Sequence changes in a minibinder against inosine/xanthosine triphosphatase

The site studied here, on inosine/xanthosine triphosphatase from a Chloroflexota bacterium, posed a problem of mixed chemistry. Valine, leucine and proline lay among arginines and aspartates, so a binder had to cover nonpolar surface without stranding the neighbouring charges. Every structure and outcome below is a computational prediction, and none was measured in a laboratory.

The target sequence, possibly one domain of the enzyme, was: MSEKRFVPQVVAVGSTNLAKVEAVRRALSAAWPDARIVPVAVSSGVAEMPMSDEEGRRGARERALAARRALDADLGIGLEGAVSDGPAGMVLNNWVTVVARDGRMGHATAGSVQLPEMIARELRRGAELGPLMDRITGLSDTKEHDGAAGYLTRGIVPRALTFQVGVGLALAPFLRPELYGTEATEPEES

The starting 89-residue minibinder was: MSKKLTKRDLEAMRRALLARIAADDDDDDDDDALTLLLEAGGDDDEEAINAIYEFLQNVLAENEKSKDKKTRKKAKKLKKKLKKKYKKR

Predicted structure:
Amino acid sequence: MSEKRFVPQVVAVGSTNLAKVEAVRRALSAAWPDARIVPVAVSSGVAEMPMSDEEGRRGARERALAARRALDADLGIGLEGAVSDGPAGMVLNNWVTVVARDGRMGHATAGSVQLPEMIARELRRGAELGPLMDRITGLSDTKEHDGAAGYLTRGIVPRALTFQVGVGLALAPFLRPELYGTEATEPEES
Amino acid sequence: MSKKLTKRDLEAMRRALLARIAADDDDDDDDDALTLLLEAGGDDDEEAINAIYEFLQNVLAENEKSKDKKTRKKAKKLKKKLKKKYKKR
Repeated sequence: MSEKRFVPQVVAVGSTNLAKVEAVRRALSAAWPDARIVPVAVSSGVAEMPMSDEEGRRGARERALAARRALDADLGIGLEGAVSDGPAGMVLNNWVTVVARDGRMGHATAGSVQLPEMIARELRRGAELGPLMDRITGLSDTKEHDGAAGYLTRGIVPRALTFQVGVGLALAPFLRPELYGTEATEPEES
Repeated sequence: MSKKLTKRDLEAMRRALLARIAADDDDDDDDDALTLLLEAGGDDDEEAINAIYEFLQNVLAENEKSKDKKTRKKAKKLKKKLKKKYKKR
């Protein structure tokens, strides 16, 4: 890969969420400033509020695959928020998958935040985080503005920043293909 | 800010718009998708934004002639939203 310049031209994002798409633009701007970031509505195949790490990881992967295929893009990127419950409380994670045309993938999480127990109780009862946060904050469409992390941290960690970190980390196999052992798959496509 | 839109860029945008037409009707999702598509050319590159606007309007006009009634209705709605959004810039 270091001799073959992997330069994505079209990058599909499997979401029309403003914060997620802006995060992709910011994450790619240093490496591939000419890449065209195109959002596309796709299905994830998981619940609206995934309740496990595995479901969140799967949702992110399915969105990335669906987005890449839908636009015949060079990269597809999927982001999926999920909660996971445990003895120390419920944690919100944001899962990220990046997939290339040749099937190479990168995976990451955009960090974790422990949720207040009042929120966790409602999520255990089947509530969805977005509408729940809208009710708690009195705002319309909290997920389009600050998101849960932004509200809970009083703006210290806005939603777009967490997504940008996750996307950047998921790009690592494409930025250091020699270390991840992905260089050999490119020549077989010709 | 002078990167030209390629055929691949425009085809991806066409496919994304068609996916929005086929998706469940949601005014906020429609609005966000149109904003993001216009900004795919660079949010301060007025030549790219204008070219994308004209291209998307042509795609919507084509879909106003679809045999599918839902597609025609959705295309007409998105055409009005896109025009309003572009004018507000």

In the starting model, binder helix 1 lay against target V10, R36 and L71, with a salt bridge to target D74. Helix 2 met target T16, L18, V21, R25 and P39. Each variant was made from the current lead, initially this design, and compared with it. Residues belong to the binder unless marked as the target's.

1. The variant with A16I and A40Y ranked far worse and yielded no reliable pose. A16, in helix 1, had grazed target V38, P39, V40 and L71, while A40, in helix 2, had made a backbone hydrogen bond to target R36. Either larger side chain may have crowded the interface.

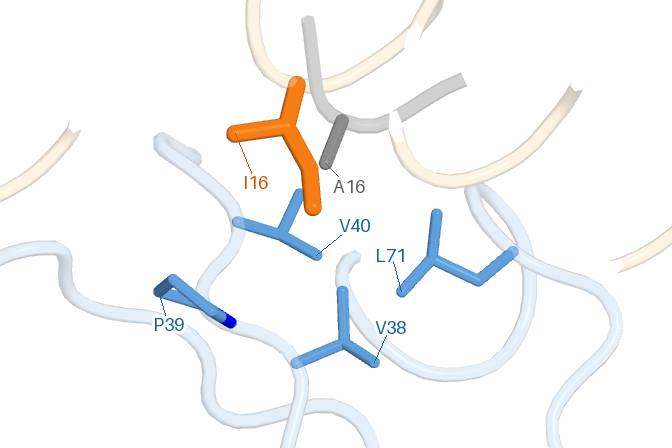
Close-up of A16I with target V38, P39, V40 and L71, showing the old side chain in gray, the new one in orange and target residues in blue. Only one of the repeated predictions is pictured each time, with dashes for its possible hydrogen bonds; the text counts only contacts that most of the models share.

2. With L5I and R8G, the modelled interface deteriorated sharply. R8, in helix 1, had packed against target V10, hydrogen-bonded to the backbone of target D72 and formed a salt bridge with target D74. Glycine kept only a faint contact with target V10, and loop residue I5 merely brushed target R36, where leucine had packed. Both losses plausibly contributed.

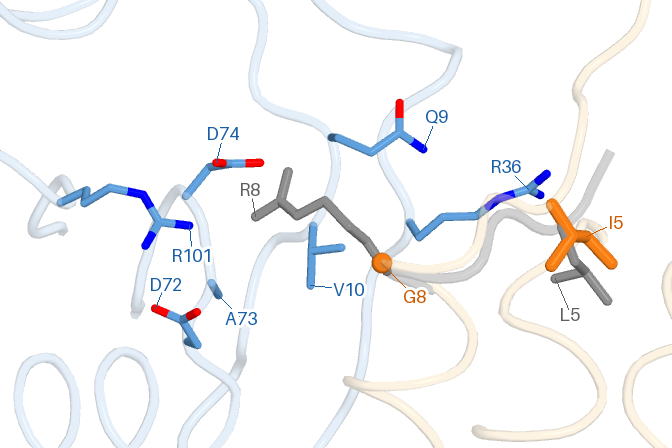
R8G and L5I with target V10, R36, D72 and D74.

3. Combining R8Y with L36K gave a design far inferior by the score, with no dependable pose. Tyrosine could not reproduce the arginine's salt bridge. L36, in helix 2, had rested on target T16, L18, V21 and P39, a largely nonpolar patch probably ill suited to a charged lysine.

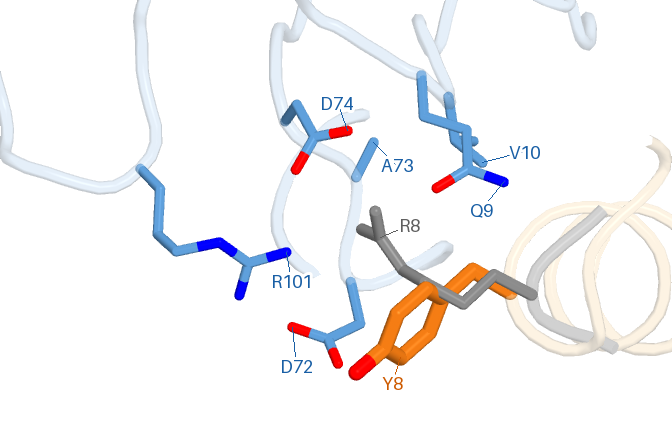
R8Y, overlaid on the earlier pose, with target V10, D72 and D74.

4. D9R and L37I together ranked much worse. D9, in helix 1, had formed a salt bridge with target R36, and arginine put a like charge there instead. I37 kept the leucine's contact with target P39, so repulsion was the likelier cause. R8 also lost its packing against target V10.

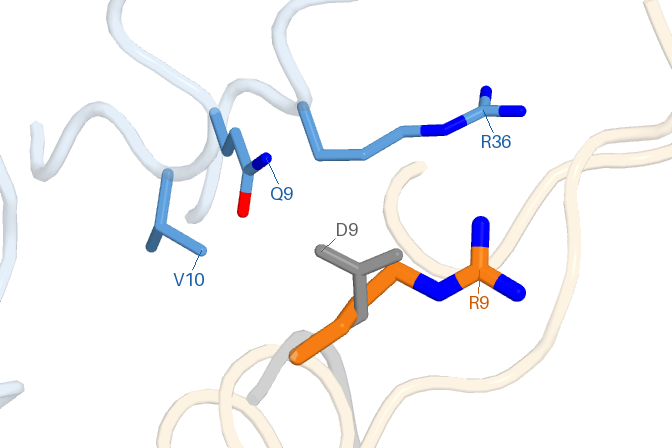
D9R with target Q9, V10 and R36.

5. The helix 1 mutations A16L and R20K produced a large deterioration, and the binder could not be placed with confidence. R20 had only grazed target A41, and lysine preserved its charge. Suspicion therefore fell on position 16, where a second bulky replacement suggested limited room near target V38 and P39.

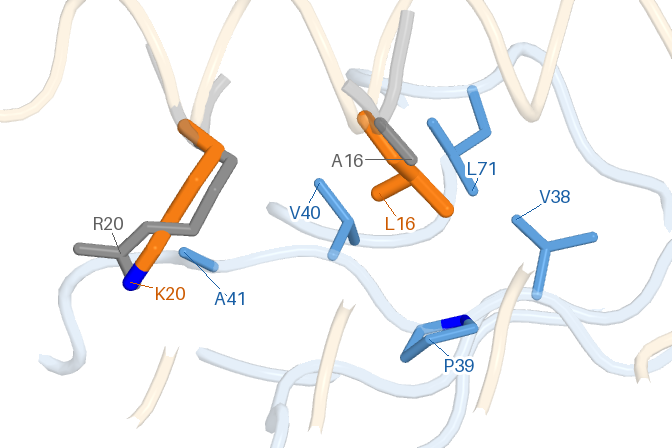
A16L and R20K, overlaid on the earlier pose, with target V38, P39, A41 and L71.

6. A variant carrying L36P, E39D and A40D was greatly inferior by the score, and its pose was unresolved. Proline removed the leucine's nonpolar reach and could have distorted helix 2. Aspartate shortened the side chain through which E39 had paired with target R25, and A40D added a charge. Their separate effects were unknown.

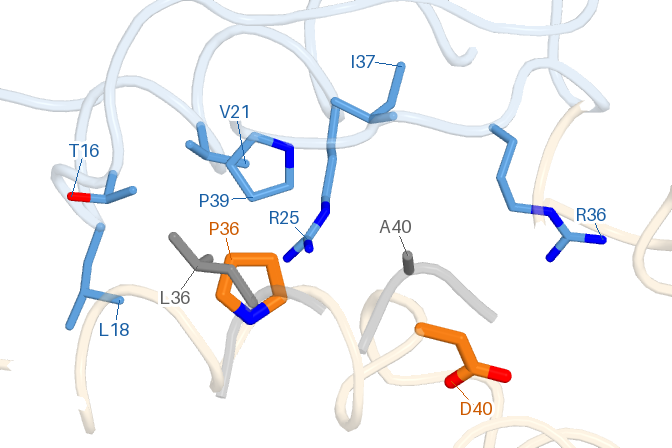
L36P and A40D, overlaid on the earlier pose, with target L18, V21, R36 and P39.

7. R15K with E39Q left the ranking essentially unchanged, and the lead was retained. In helix 1, lysine packed against target L71 as arginine had, presumably through its aliphatic stem. Q39 replaced the salt bridge to target R25 with a hydrogen bond, suggesting that a neutral polar partner sufficed.

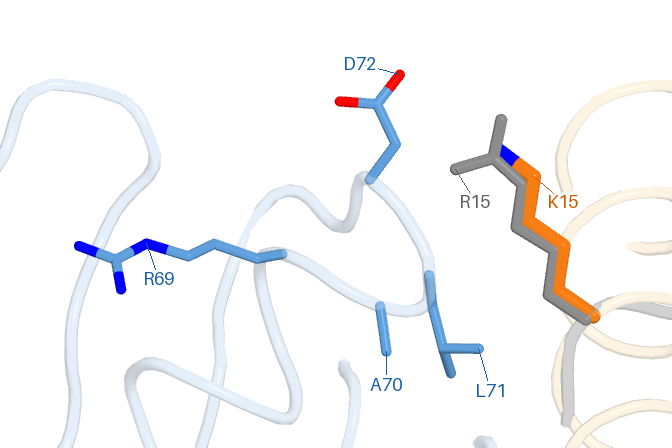
R15K with target R69, A70, L71 and D72.

8. Introducing R8L and D9Q made the design rank far worse, without a credible pose. The original pair had formed salt bridges with target D74 and R36, respectively. Neither replacement was charged, and leucine could offer no side-chain hydrogen bond, so helix 1 may have lost its polar anchorage.

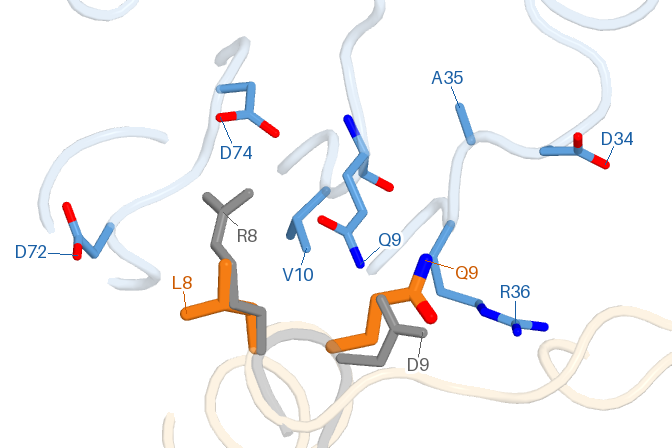
R8L and D9Q, overlaid on the earlier pose, with target V10, R36, D72 and D74.

9. For T6S, L36G and N50D, the deterioration was severe and no trustworthy pose emerged. Serine retained the hydroxyl with which loop residue T6 had bonded to target Q9, and N50, in helix 3, had made no persistent contact. Removal of the L36 side chain from its nonpolar patch seemed the most probable cause.

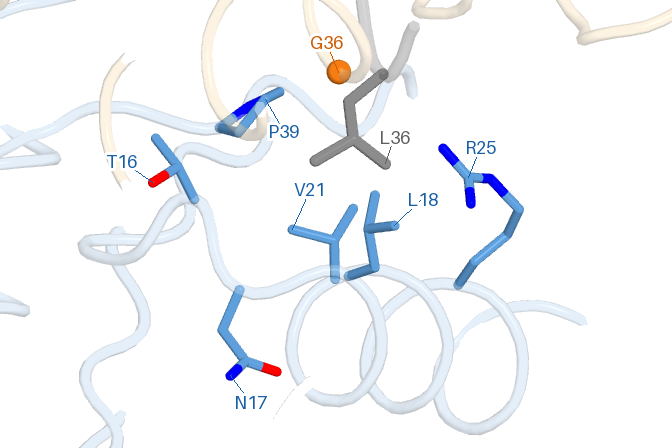
L36G with target T16, L18, V21 and P39.

10. The combination of D25T, E39Q and A40V ranked better and became the current lead. Where alanine had made a backbone hydrogen bond to target R36, valine packed against target R36 and V38, probably a good use of a compact nonpolar group. Q39 again hydrogen-bonded to target R25, and loop position 25 had no stable contact before or after. Valine offered the clearest explanation, although it was not tested alone.

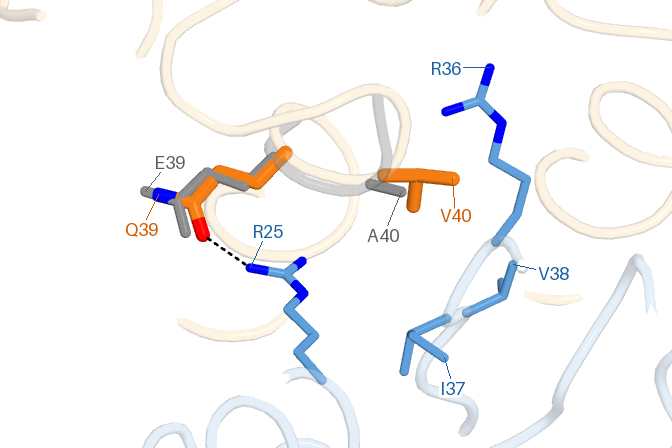
A40V and E39Q with target R25, R36, I37 and V38.

11. Against the new lead, A19K with L36A was markedly inferior by the score. Alanine at 36 retained only target P39, giving up target T16, L18 and V21. In helix 1, K19 packed against target V40, which alanine had merely grazed, but R8 lost its hydrogen bond to target D72. The added packing apparently could not offset these losses.

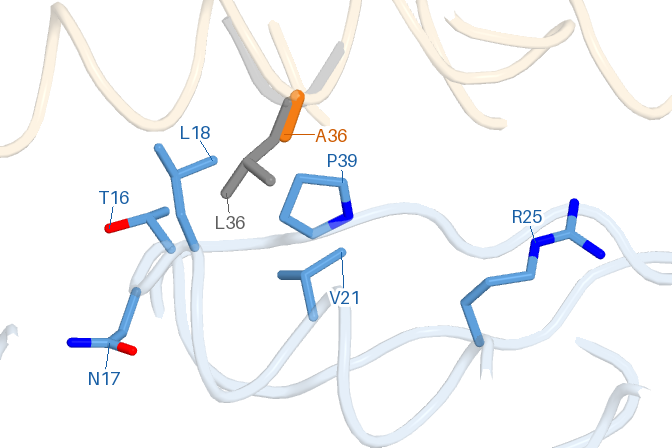
L36A with target T16, L18, V21 and P39.

12. The modelled interface deteriorated with A19L and V40T. Threonine, similar to valine in shape but carrying a hydroxyl, kept contact with target R36 and lost target V38. L19 only skimmed target V40 and A70. This was consistent with a preference for nonpolar packing at binder position 40.

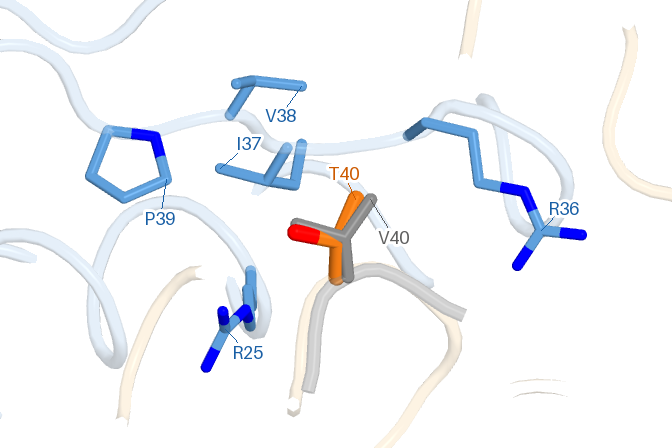
V40T with target R36, I37 and V38.

13. R8T, A12F and A19I, all in helix 1, ranked far worse and left the binder's placement uncertain. Threonine was probably too short to reach target D74, and phenylalanine may not have fitted where A12 had packed against target V38. A19 had touched the target only lightly.

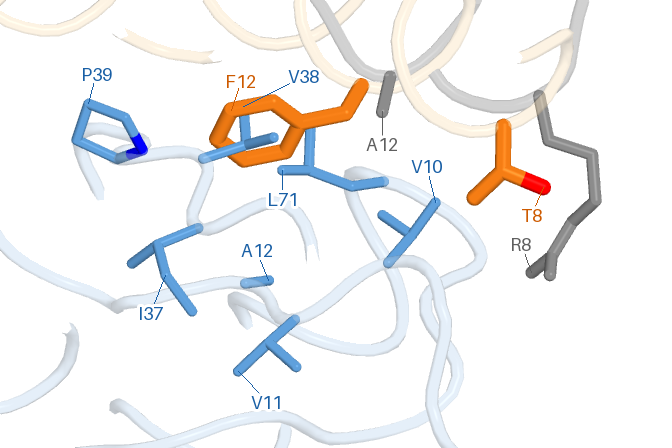
R8T and A12F, overlaid on the earlier pose, with target V10, V38 and L71.

14. The variant bearing D9S, L36A and G41Y was inferior by the score. S9 still packed against target R36 but lacked the salt bridge, A36 held only target V21 and P39, and V40 lost its packing. New contacts, including loop residue Y41 on target R36 and T35 on target L18, may explain why the decline was milder than in variant 11.

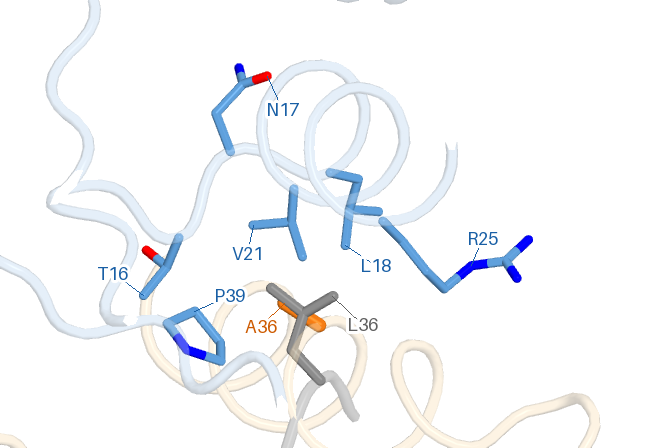
L36A with target L18, V21, R25 and P39.

15. A12H and D32E caused a steep deterioration. In helix 2, glutamate touched target L18 as aspartate had. Histidine lay against target V10 and L71 rather than target V38, and R8 lost its bonds to target D72 and D74. The ring may have displaced helix 1, again suggesting little room at position 12.

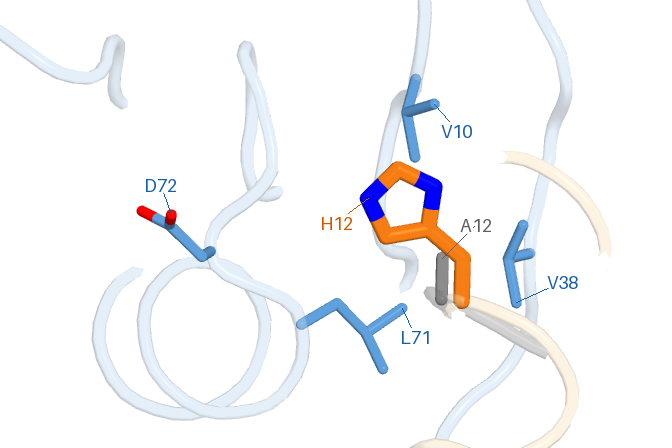
A12H with target V10, V38, L71 and D72.

16. With R20L and F55L, the design was superior by the score and became the current lead. R20 had grazed target T16 and A41, whereas leucine made no lasting contact, and position 55, in helix 3, made none in either form. L5 gained packing against target R36, while A16 lost target V40 and L36 lost target T16. These contacts did not explain the improvement.

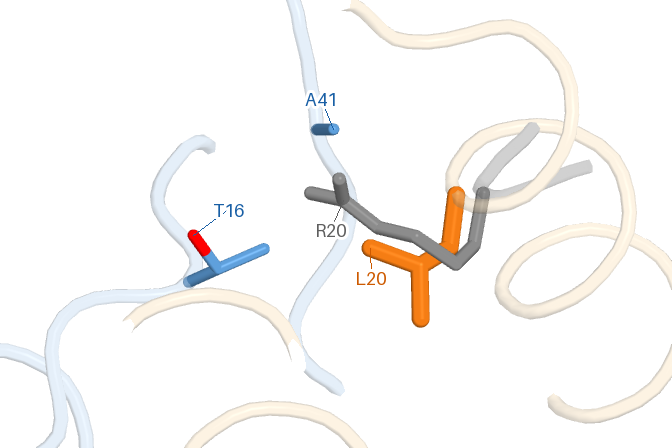
R20L with target T16 and A41.

17. R8Q, A19M and A33M ranked about level with the lead and were not carried forward. Q8 packed against target Q9 and V10 and hydrogen-bonded to target D74, giving up the salt bridge and the bond to target D72 but also a like charge near target R101. M19 packed against target V40 and A70, M33 in helix 2 added target P39 to its contact with target T16, and D32 gained a salt bridge to target K143. Gains and losses may have cancelled.

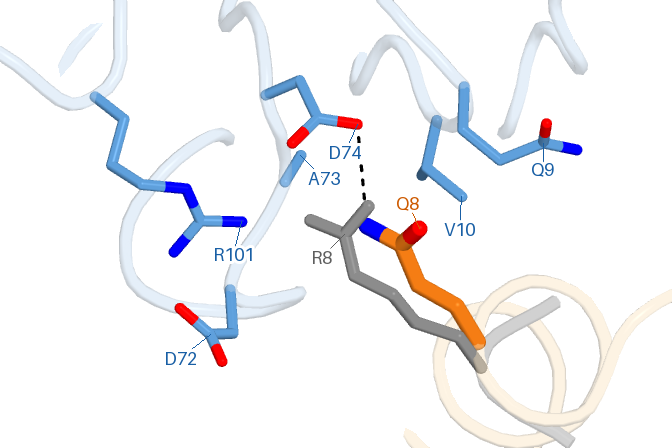
R8Q with target Q9, V10, D72, D74 and R101.

The best design was variant 16, which carried R20L, D25T, E39Q, A40V and F55L. It ranked far better than the start, and its interface was predicted with confidence.

Its sequence was: MSKKLTKRDLEAMRRALLALIAADTDDDDDDDALTLLLQVGGDDDEEAINAIYELLQNVLAENEKSKDKKTRKKAKKLKKKLKKKYKKR

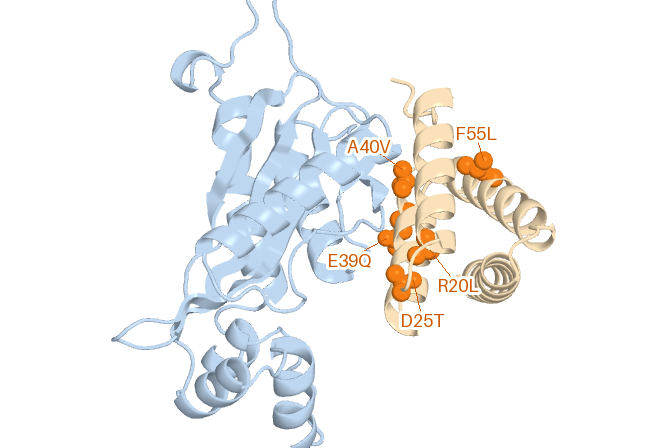
The final complex, with the target in pale blue, the binder in pale orange and side chains that differ from the start as orange spheres.

Because mutations always came in groups, the preferences of this target remained inferences. On helix 2, the predictions favored leucine at 36 against target L18, V21 and P39, and a compact nonpolar residue such as valine at 40 against target R36 and V38. Glutamine served at 39. On helix 1, they favored an acid at 9 to pair with target R36 and a long hydrogen-bond donor at 8 to reach target D74, either arginine or, with accompanying mutations, glutamine. Arginine or lysine at 15 covered target L71, and alanine suited positions 12 and 16. The changes to avoid, by these predictions, were added bulk at 12 or 16, a positive charge at 9, loss of polar reach at 8, a polar or aromatic residue at 40, and a small, charged or helix-breaking residue at 36.